Biochemist: The target is UPF0102 protein ENN18_05440, from Bacteria: MDKILAGKKGEDLAIKFLKKAGYIILARNYRDSMGEVDIIAEEDGALVFIEVKSRGSLRYGDPKEAITAHKKRQLSRTALAFINKNGLFSQRARFDVVTIQFVGGQPQFELIKNAFDVSY

The starting nanobody, numbered sequentially along its chain, is: QVQLQESGGGLVQPGGSLRLSCAASGSIFRLSIMGWYRQDPGKGRELVALIFRGSLTNYAGSVKGRFTISRDNAKNTVYLEMSSLKPEDTAVYYCNAPVYADGYDPQDFWGQGTQVTVSS

Folding the sequences together gives this model.
Amino acid sequence: MDKILAGKKGEDLAIKFLKKAGYIILARNYRDSMGEVDIIAEEDGALVFIEVKSRGSLRYGDPKEAITAHKKRQLSRTALAFINKNGLFSQRARFDVVTIQFVGGQPQFELIKNAFDVSY
Amino acid sequence: QVQLQESGGGLVQPGGSLRLSCAASGSIFRLSIMGWYRQDPGKGRELVALIFRGSLTNYAGSVKGRFTISRDNAKNTVYLEMSSLKPEDTAVYYCNAPVYADGYDPQDFWGQGTQVTVSS
């Protein structure tokens, strides 16, 4: 199975879902020296950093629990770098997670707002 | 490539008003964030205002309440309405567009600058 192609298809589907949910996409696959963020968007007056999780496996754990402490730290550092570069220190910001699971060949989405707090 | 063209600078009395414009052209497909910076002689460029593709804005504290940034996404043009101008606002004003593309490092595009001089 080509995980790279499956991951990109998942991100494309997540973007379509997020747009329908009222998100305005600012960047995808953002990368800097601190790490990567799958999607950066604005929604309801907030700057949103979004991780996309594909649930093709048989694991059924809480999506919040699926994000490791290491990943949370990486996302936090990358978000701070983006904020600092753009001078957005007073801007309300949060981390969201989108999960995708195929059920009967159809994508099922879960959007988890404020999925985790900044990790030190 | 992205090209940014500023206009609207000039000489104005204290308390006066000016409107700056920044027209973007070229490969403008993903201009999600645009803004204005200003520079005094011998200093670095300081943020004045940012505007996101949606509706989020951010202002430097020194201009909040006096300056208004807006954008016309159909024309790929950003405006800075400056009112209650003070001698401290005298600077070269630069338009900026950071471009965050898929998998690419961010690129900053800058205009050539427009002089604003506030003097009696």

Structural biologist: All the structures and outcomes here are computed, so better and worse refer to predictions and never to measured affinities.

Biochemist: What does p.Arg30Asn do in the binder's CDR1?

Structural biologist: Arg30 has no consistent contact with the target. Predicted affinity is essentially unchanged, so the starting sequence stays the best design so far. Asn30 makes no lasting contact either, which probably explains the indifference.

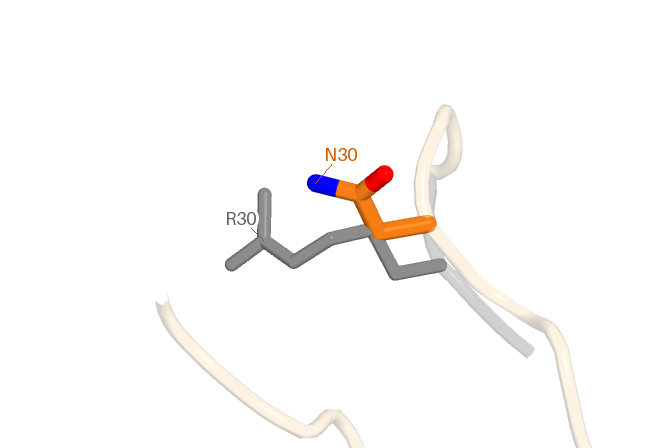
The p.Arg30Asn site has no target residue near enough to draw; close-ups show old side chains gray, new ones orange and target residues blue. Throughout, dashed lines are the polar contacts of just the one model drawn; a bond that most other predictions lack is treated as absent in the text.

Biochemist: What about p.Leu56Gly + p.Gly103Leu?

Structural biologist: Leu56, in CDR2, rests against target Glu42, Gly45, Leu47 and Gln91, and its backbone hydrogen-bonds to Glu42. Gly103, in CDR3, bonds backbone to backbone with target Asn29. Predicted affinity falls sharply, and no reliable binding arrangement emerges. Glycine may loosen CDR2, or leucine may crowd CDR3's close approach to the target.

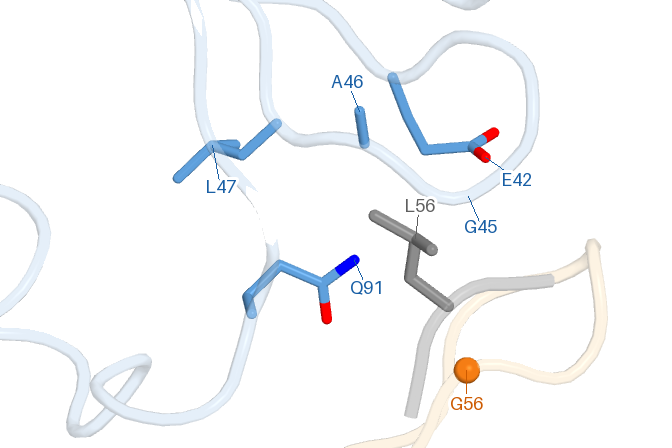
The p.Leu56Gly edit is shown with target Glu42, Gly45, Leu47 and Gln91.

Biochemist: And p.Ser55Thr + p.Leu56Asn?

Structural biologist: Both old CDR2 residues hydrogen-bond through their backbones to target Glu42, with Leu56 adding its side-chain packing. The modelled interaction gets much weaker, leaving the binder's placement uncertain. Changing both neighbours might distort the turn around that carboxylate.

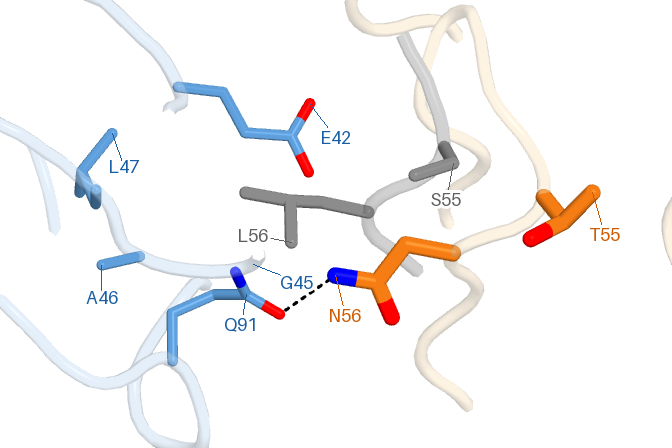
The p.Ser55Thr + p.Leu56Asn edits appear beside target Glu42, Leu47 and Gln91.

Biochemist: How does p.Phe52Tyr + p.Gly103Thr fare?

Structural biologist: Phe52, in CDR2, lies against target Leu26 and Leu88, while Gly103 has its backbone bond to target Asn29. This pair is expected to hurt badly, and the complex is too uncertain to read. A hydroxyl may be unwelcome among leucines, and branched threonine may restrict a bend that glycine allows.

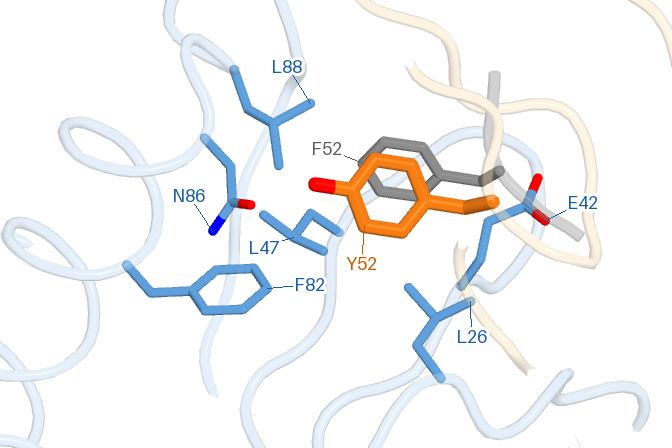
The p.Phe52Tyr edit is drawn with target Leu26, Glu42 and Leu88.

Biochemist: What happens with p.Leu50Trp + p.Gly103Leu?

Structural biologist: Leu50, in CDR2, touches target Asn86, and Gly103 bonds to target Asn29. Predicted affinity is far lower, with no dependable model of the complex. Both edits add bulk, so crowding is plausible at either site.

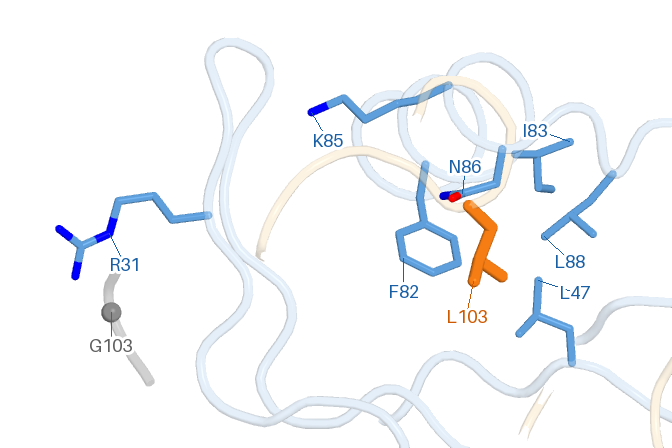
The p.Gly103Leu edit is overlaid on the earlier design's pose, with target residues including Arg31.

Biochemist: And the mutant p.Leu56Tyr + p.Tyr100Asn?

Structural biologist: Leu56 sits by target Glu42 and Gln91, and Tyr100, in CDR3, leans on target Tyr30 and Phe82. The modelled interaction weakens greatly, and the new contacts cannot be trusted. Asparagine cannot replace an aromatic surface, and tyrosine may be too large at 56; either could be responsible.

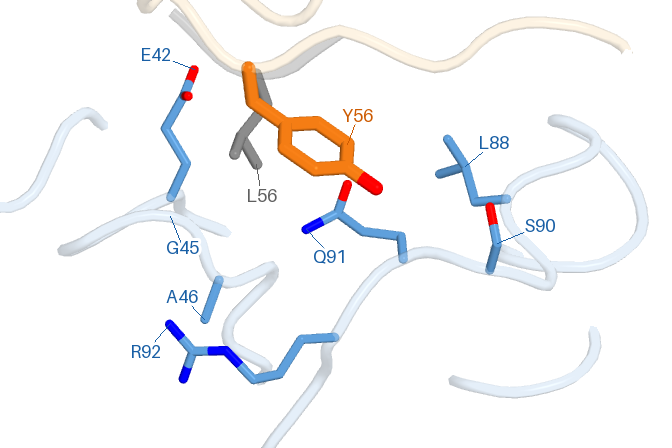
The p.Leu56Tyr edit is placed on the earlier design's pose, with target Glu42, Gly45 and Gln91.

Biochemist: What comes of p.Ser32Arg + p.Asn58Leu?

Structural biologist: Ser32, in CDR1, touches target Leu26 and hydrogen-bonds to its backbone. Asn58, in CDR2, bonds to the backbone of target Gly87 and contacts Leu88. Predicted affinity decreases steeply, and the binder finds no convincing position. Leucine's side chain cannot hydrogen-bond and arginine is far longer than serine, so both polar anchors may be lost.

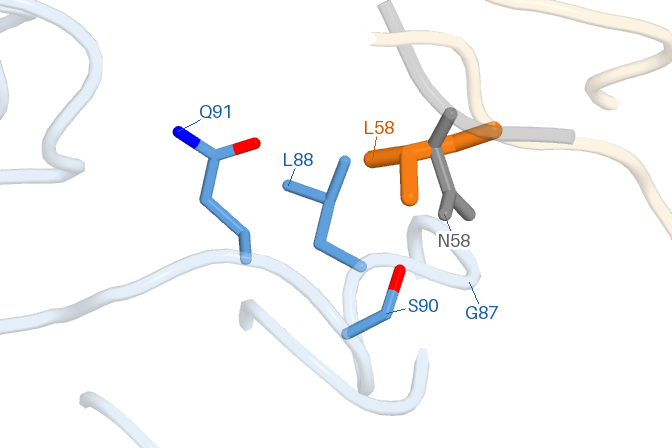
The p.Asn58Leu edit appears with target Gly87, Leu88, Ser90 and Gln91.

Biochemist: How about p.Leu56Trp + p.Tyr100Pro?

Structural biologist: Again, Leu56 adjoins target Glu42, and Tyr100 meets target Tyr30 and Phe82. The edits are expected to hurt severely, and the binding geometry is unresolved. Tryptophan may overfill its site, while proline removes the aromatic ring and constrains CDR3.

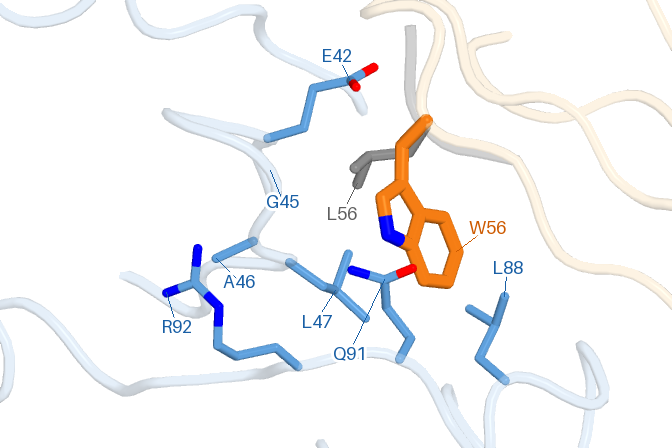
The p.Leu56Trp edit is superimposed on the earlier design's pose, with target Glu42, Leu47 and Gln91.

Biochemist: What does p.Asn58Asp + p.Tyr104Phe give?

Structural biologist: Asn58 bonds to the backbone of target Gly87, while Tyr104, in CDR3, only grazes target Arg31. Predicted affinity is much lower, without a credible complex, so the starting sequence still leads. Aspartate cannot donate a hydrogen bond to a backbone carbonyl as asparagine can, which may matter, though the second edit could contribute.

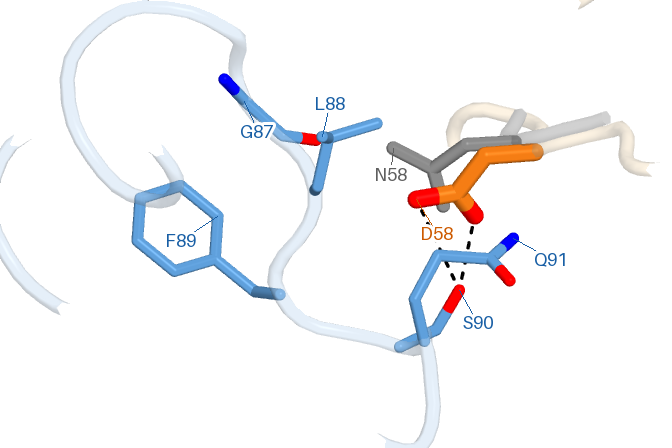
The p.Asn58Asp edit is shown near target Gly87, Leu88 and Ser90.

Biochemist: And p.Phe52Leu + p.Pro98Ile?

Structural biologist: Phe52 contacts target Leu26 and Leu88; Pro98, in CDR3, has no stable partner. The modelled interaction gets much stronger, making this the best design so far. Leu52 keeps both leucine contacts and adds target Glu42, while Ile98 brushes target Asn86. The backbones of binder Arg53 and Thr57 gain bonds to target Glu42 and Gln91, respectively, though binder Asn58 leaves target Leu88. The smaller leucine may let CDR2 settle closer, or removing proline may relax CDR3.

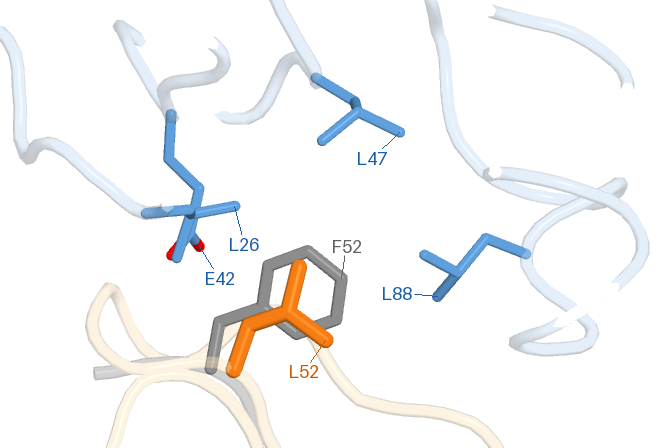
The p.Phe52Leu edit is drawn among target Leu26, Glu42, Leu47 and Leu88.

Biochemist: On that background, what does p.Leu52Lys + p.Gly103Ile do?

Structural biologist: Leu52 nestles against target Leu26, Glu42 and Leu88, and Gly103 now only skims target Arg28 and Asn29. Predicted affinity decreases greatly, with no trustworthy docking. Burying lysine among leucines could be costly despite the nearby glutamate. Every replacement of Gly103 so far accompanies a large loss, although always alongside another edit.

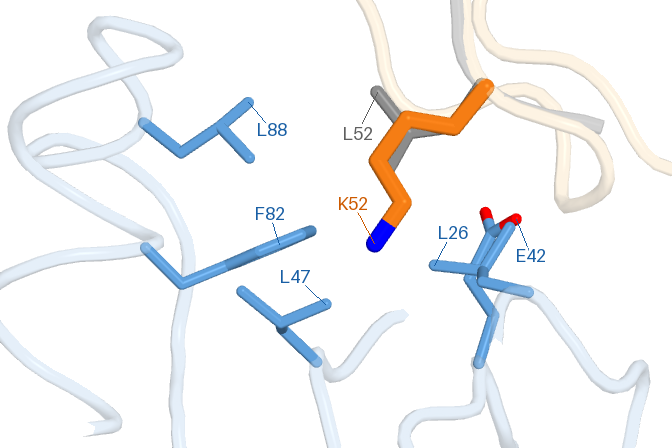
The p.Leu52Lys edit is laid over the earlier design's pose, with target Leu26, Glu42 and Leu88.

Biochemist: What about p.Leu52Phe + p.Gly54Lys?

Structural biologist: Leu52 has those same contacts, and the backbone of Gly54, in CDR2, bonds to target Glu42. This mutant is expected to hurt considerably, and its placement is unclear. Restoring phenylalanine may undo some of the earlier gain, and the turn may need glycine's flexibility.

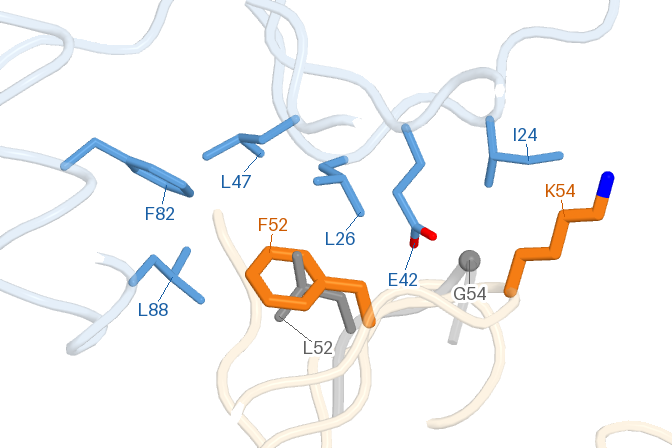
The p.Leu52Phe + p.Gly54Lys edits appear with target Ile24, Leu26, Glu42 and Leu88.

Biochemist: And p.Ser32Leu + p.Asn58Gln?

Structural biologist: Ser32 and Asn58 bond to the backbones of target Leu26 and Gly87, respectively. Predicted affinity is lower, so neither edit stays. Leu32 makes no steady contact, whereas Gln58 touches target Leu88 and hydrogen-bonds to Ser90 and Gln91. Binder Tyr100 trades target Phe82 for Arg28 and Asn29. Losing the serine anchor and that aromatic contact may outweigh the new bonds.

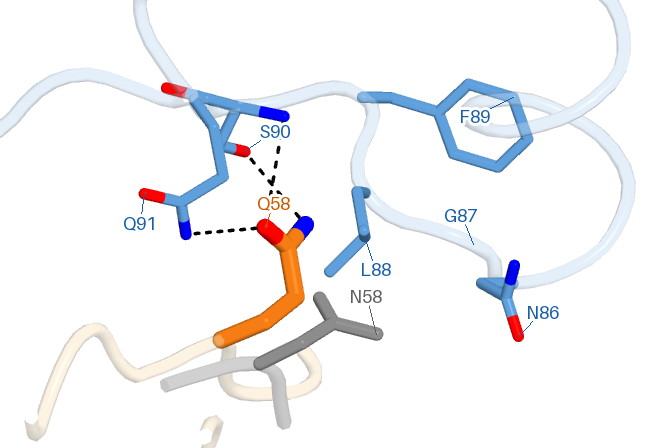
The p.Asn58Gln edit is shown beside target Leu88, Ser90 and Gln91.

Biochemist: How does p.Leu52Phe + p.Thr57Pro turn out?

Structural biologist: Leu52 meets target Leu26, Glu42 and Leu88, and the backbone of Thr57, in CDR2, bonds to target Gln91. The modelled interaction becomes far weaker, with no settled arrangement. Proline lacks a backbone NH and could bend the strand, while phenylalanine may fit less well than leucine.

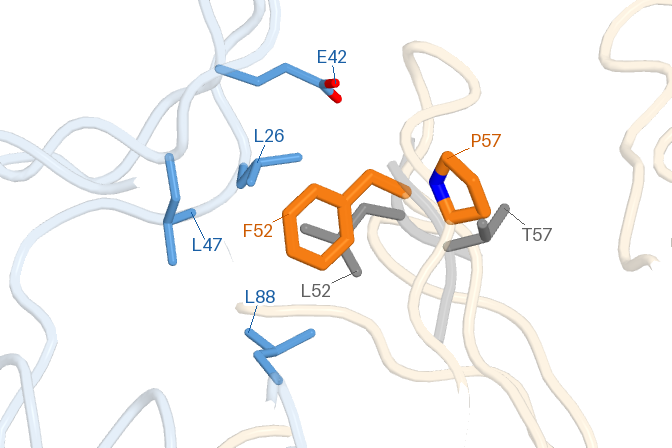
The p.Leu52Phe + p.Thr57Pro edits are drawn with target Leu26, Glu42, Leu47 and Leu88.

Biochemist: What does p.Leu56Ser do alone?

Structural biologist: Leu56 lies against target Glu42, Gly45, Leu47 and Gln91, with a backbone bond to Glu42. Predicted affinity increases, and this becomes the best design so far. Ser56 keeps the backbone bond and adds side-chain hydrogen bonds to Glu42 and Gln91. Binder Ile33, framework Leu47 and Asn58 gain contacts with target Asn86, Gly87 and Leu88, respectively, while binder Arg53 and Thr57 lose their recently gained bonds. A small hydroxyl seems to suit these polar partners better than a hydrocarbon does.

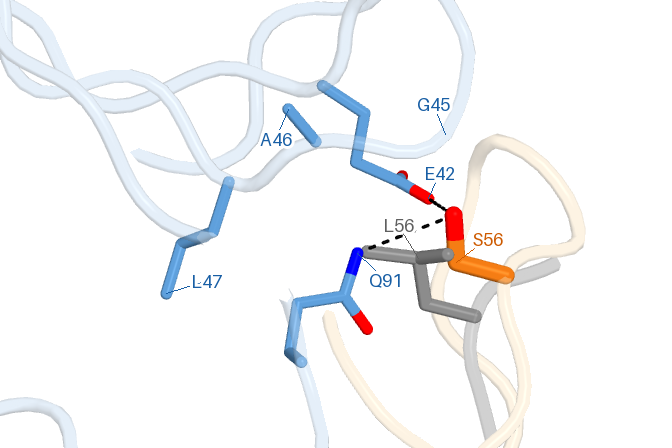
The p.Leu56Ser edit appears with target Glu42, Gly45, Leu47 and Gln91.

Biochemist: And p.Val99Leu + p.Tyr104Asp?

Structural biologist: Neither CDR3 residue holds a regular contact with the target here. The pair is expected to help, and both edits join the best design so far. Neither new residue makes a lasting contact either, but binder Gly103 gains a backbone bond to target Arg31, and binder Asp102 loses its packing against target Asn29. Direct contacts do not explain the gain; a shift in loop shape might.

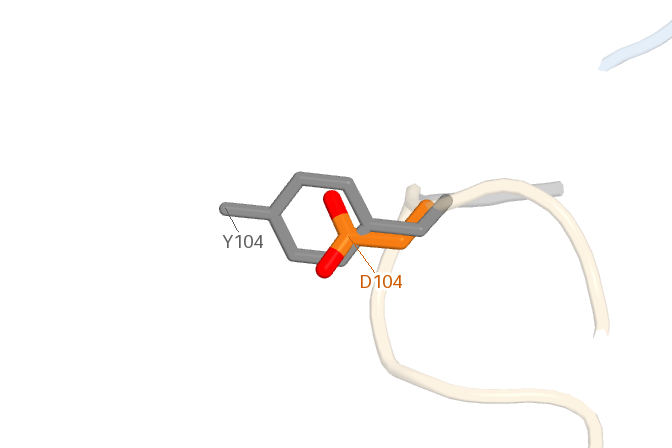
The p.Tyr104Asp site is shown, with no target residue close enough to draw.

Biochemist: What happens with p.Leu52Phe + p.Ala101Gln?

Structural biologist: Leu52 now contacts target Leu26 and Glu42, and Ala101, in CDR3, lightly touches target Arg28. Predicted affinity drops a long way, and no reliable complex forms. Each return to phenylalanine accompanies a large loss, suggesting that leucine fits better, though glutamine could also disturb CDR3.

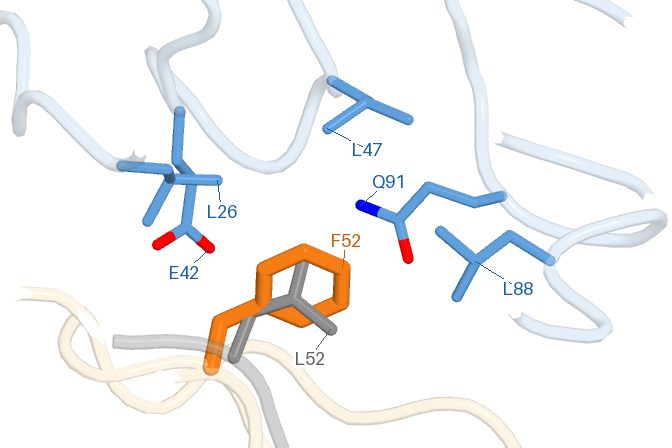
The p.Leu52Phe edit is shown with target Leu26, Glu42, Leu47 and Leu88.

Biochemist: And p.Ser56Leu + p.Tyr100Asn?

Structural biologist: Ser56 hydrogen-bonds to target Glu42 and Gln91. Tyr100 lies against target Ala27, Tyr30, Phe82 and Asn86, also bonding to Asn86. The modelled interaction gets much weaker. Leu56 keeps the backbone bond and touches target Glu42, Gly45 and Ala46, but Asn100 reaches only Ala27. Binder Ser55, Thr57 and Asn58 gain hydrogen bonds, while Asn58 loses one to target Gln91 and binder Gly103 one to target Arg28. Giving up both the serine's bonds and the aromatic packing probably accounts for the loss.

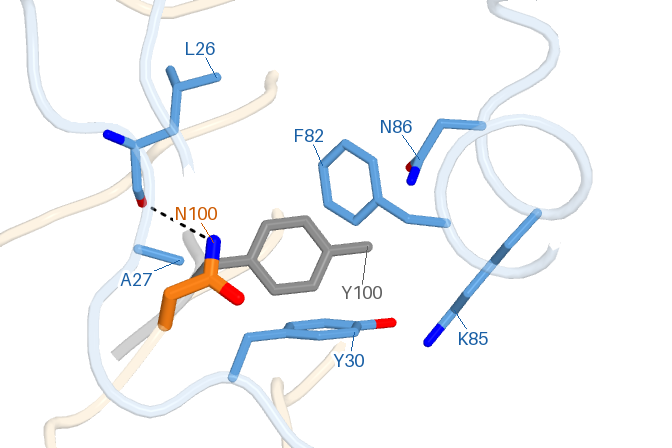
The p.Tyr100Asn edit is drawn with target Ala27, Tyr30, Phe82 and Asn86.

Biochemist: Which design is best overall?

Structural biologist: It carries p.Phe52Leu + p.Leu56Ser + p.Pro98Ile + p.Val99Leu + p.Tyr104Asp, with a confidently modelled interface and far higher predicted affinity than the start: QVQLQESGGGLVQPGGSLRLSCAASGSIFRLSIMGWYRQDPGKGRELVALILRGSSTNYAGSVKGRFTISRDNAKNTVYLEMSSLKPEDTAVYYCNAILYADGDDPQDFWGQGTQVTVSS

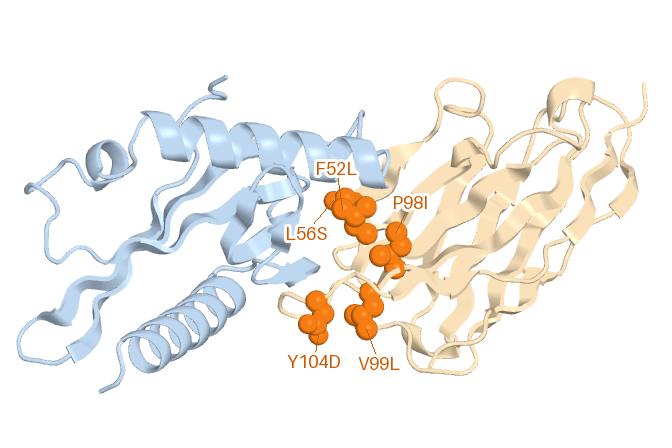
The final complex shows the target in pale blue, the binder in pale orange and the changed side chains as orange spheres.

Biochemist: So what does this target want from a binder?

Structural biologist: The predictions favor a CDR2 turn whose backbone, at binder positions 53, 54 and 56, surrounds target Glu42. They favor leucine at 52 against target Leu26, and a small hydroxyl at 56 for target Glu42 and Gln91. On either side, binder Ser32 bonds to the backbone of target Leu26, and binder Asn58 supplies an amide for target Ser90 and Gln91.

In CDR3, they favor aromatic Tyr100 against target Tyr30 and Phe82, acidic Asp102 forming a salt bridge with target Lys8 despite nearby Glu11, and Gly103 presenting its backbone to target Arg28, Asn29 and Arg31. Binder Ile98, Leu99 and Asp104 may help indirectly.

The predictions discourage replacing the binder's Gly54, Gly103 or Tyr100, putting rings or charge at 52, adding bulk at 32, 50 or 56, placing proline at 57, and removing the amide at 58. Those warnings come from paired edits, so each is tentative; only serine at 56 shows its benefit in isolation.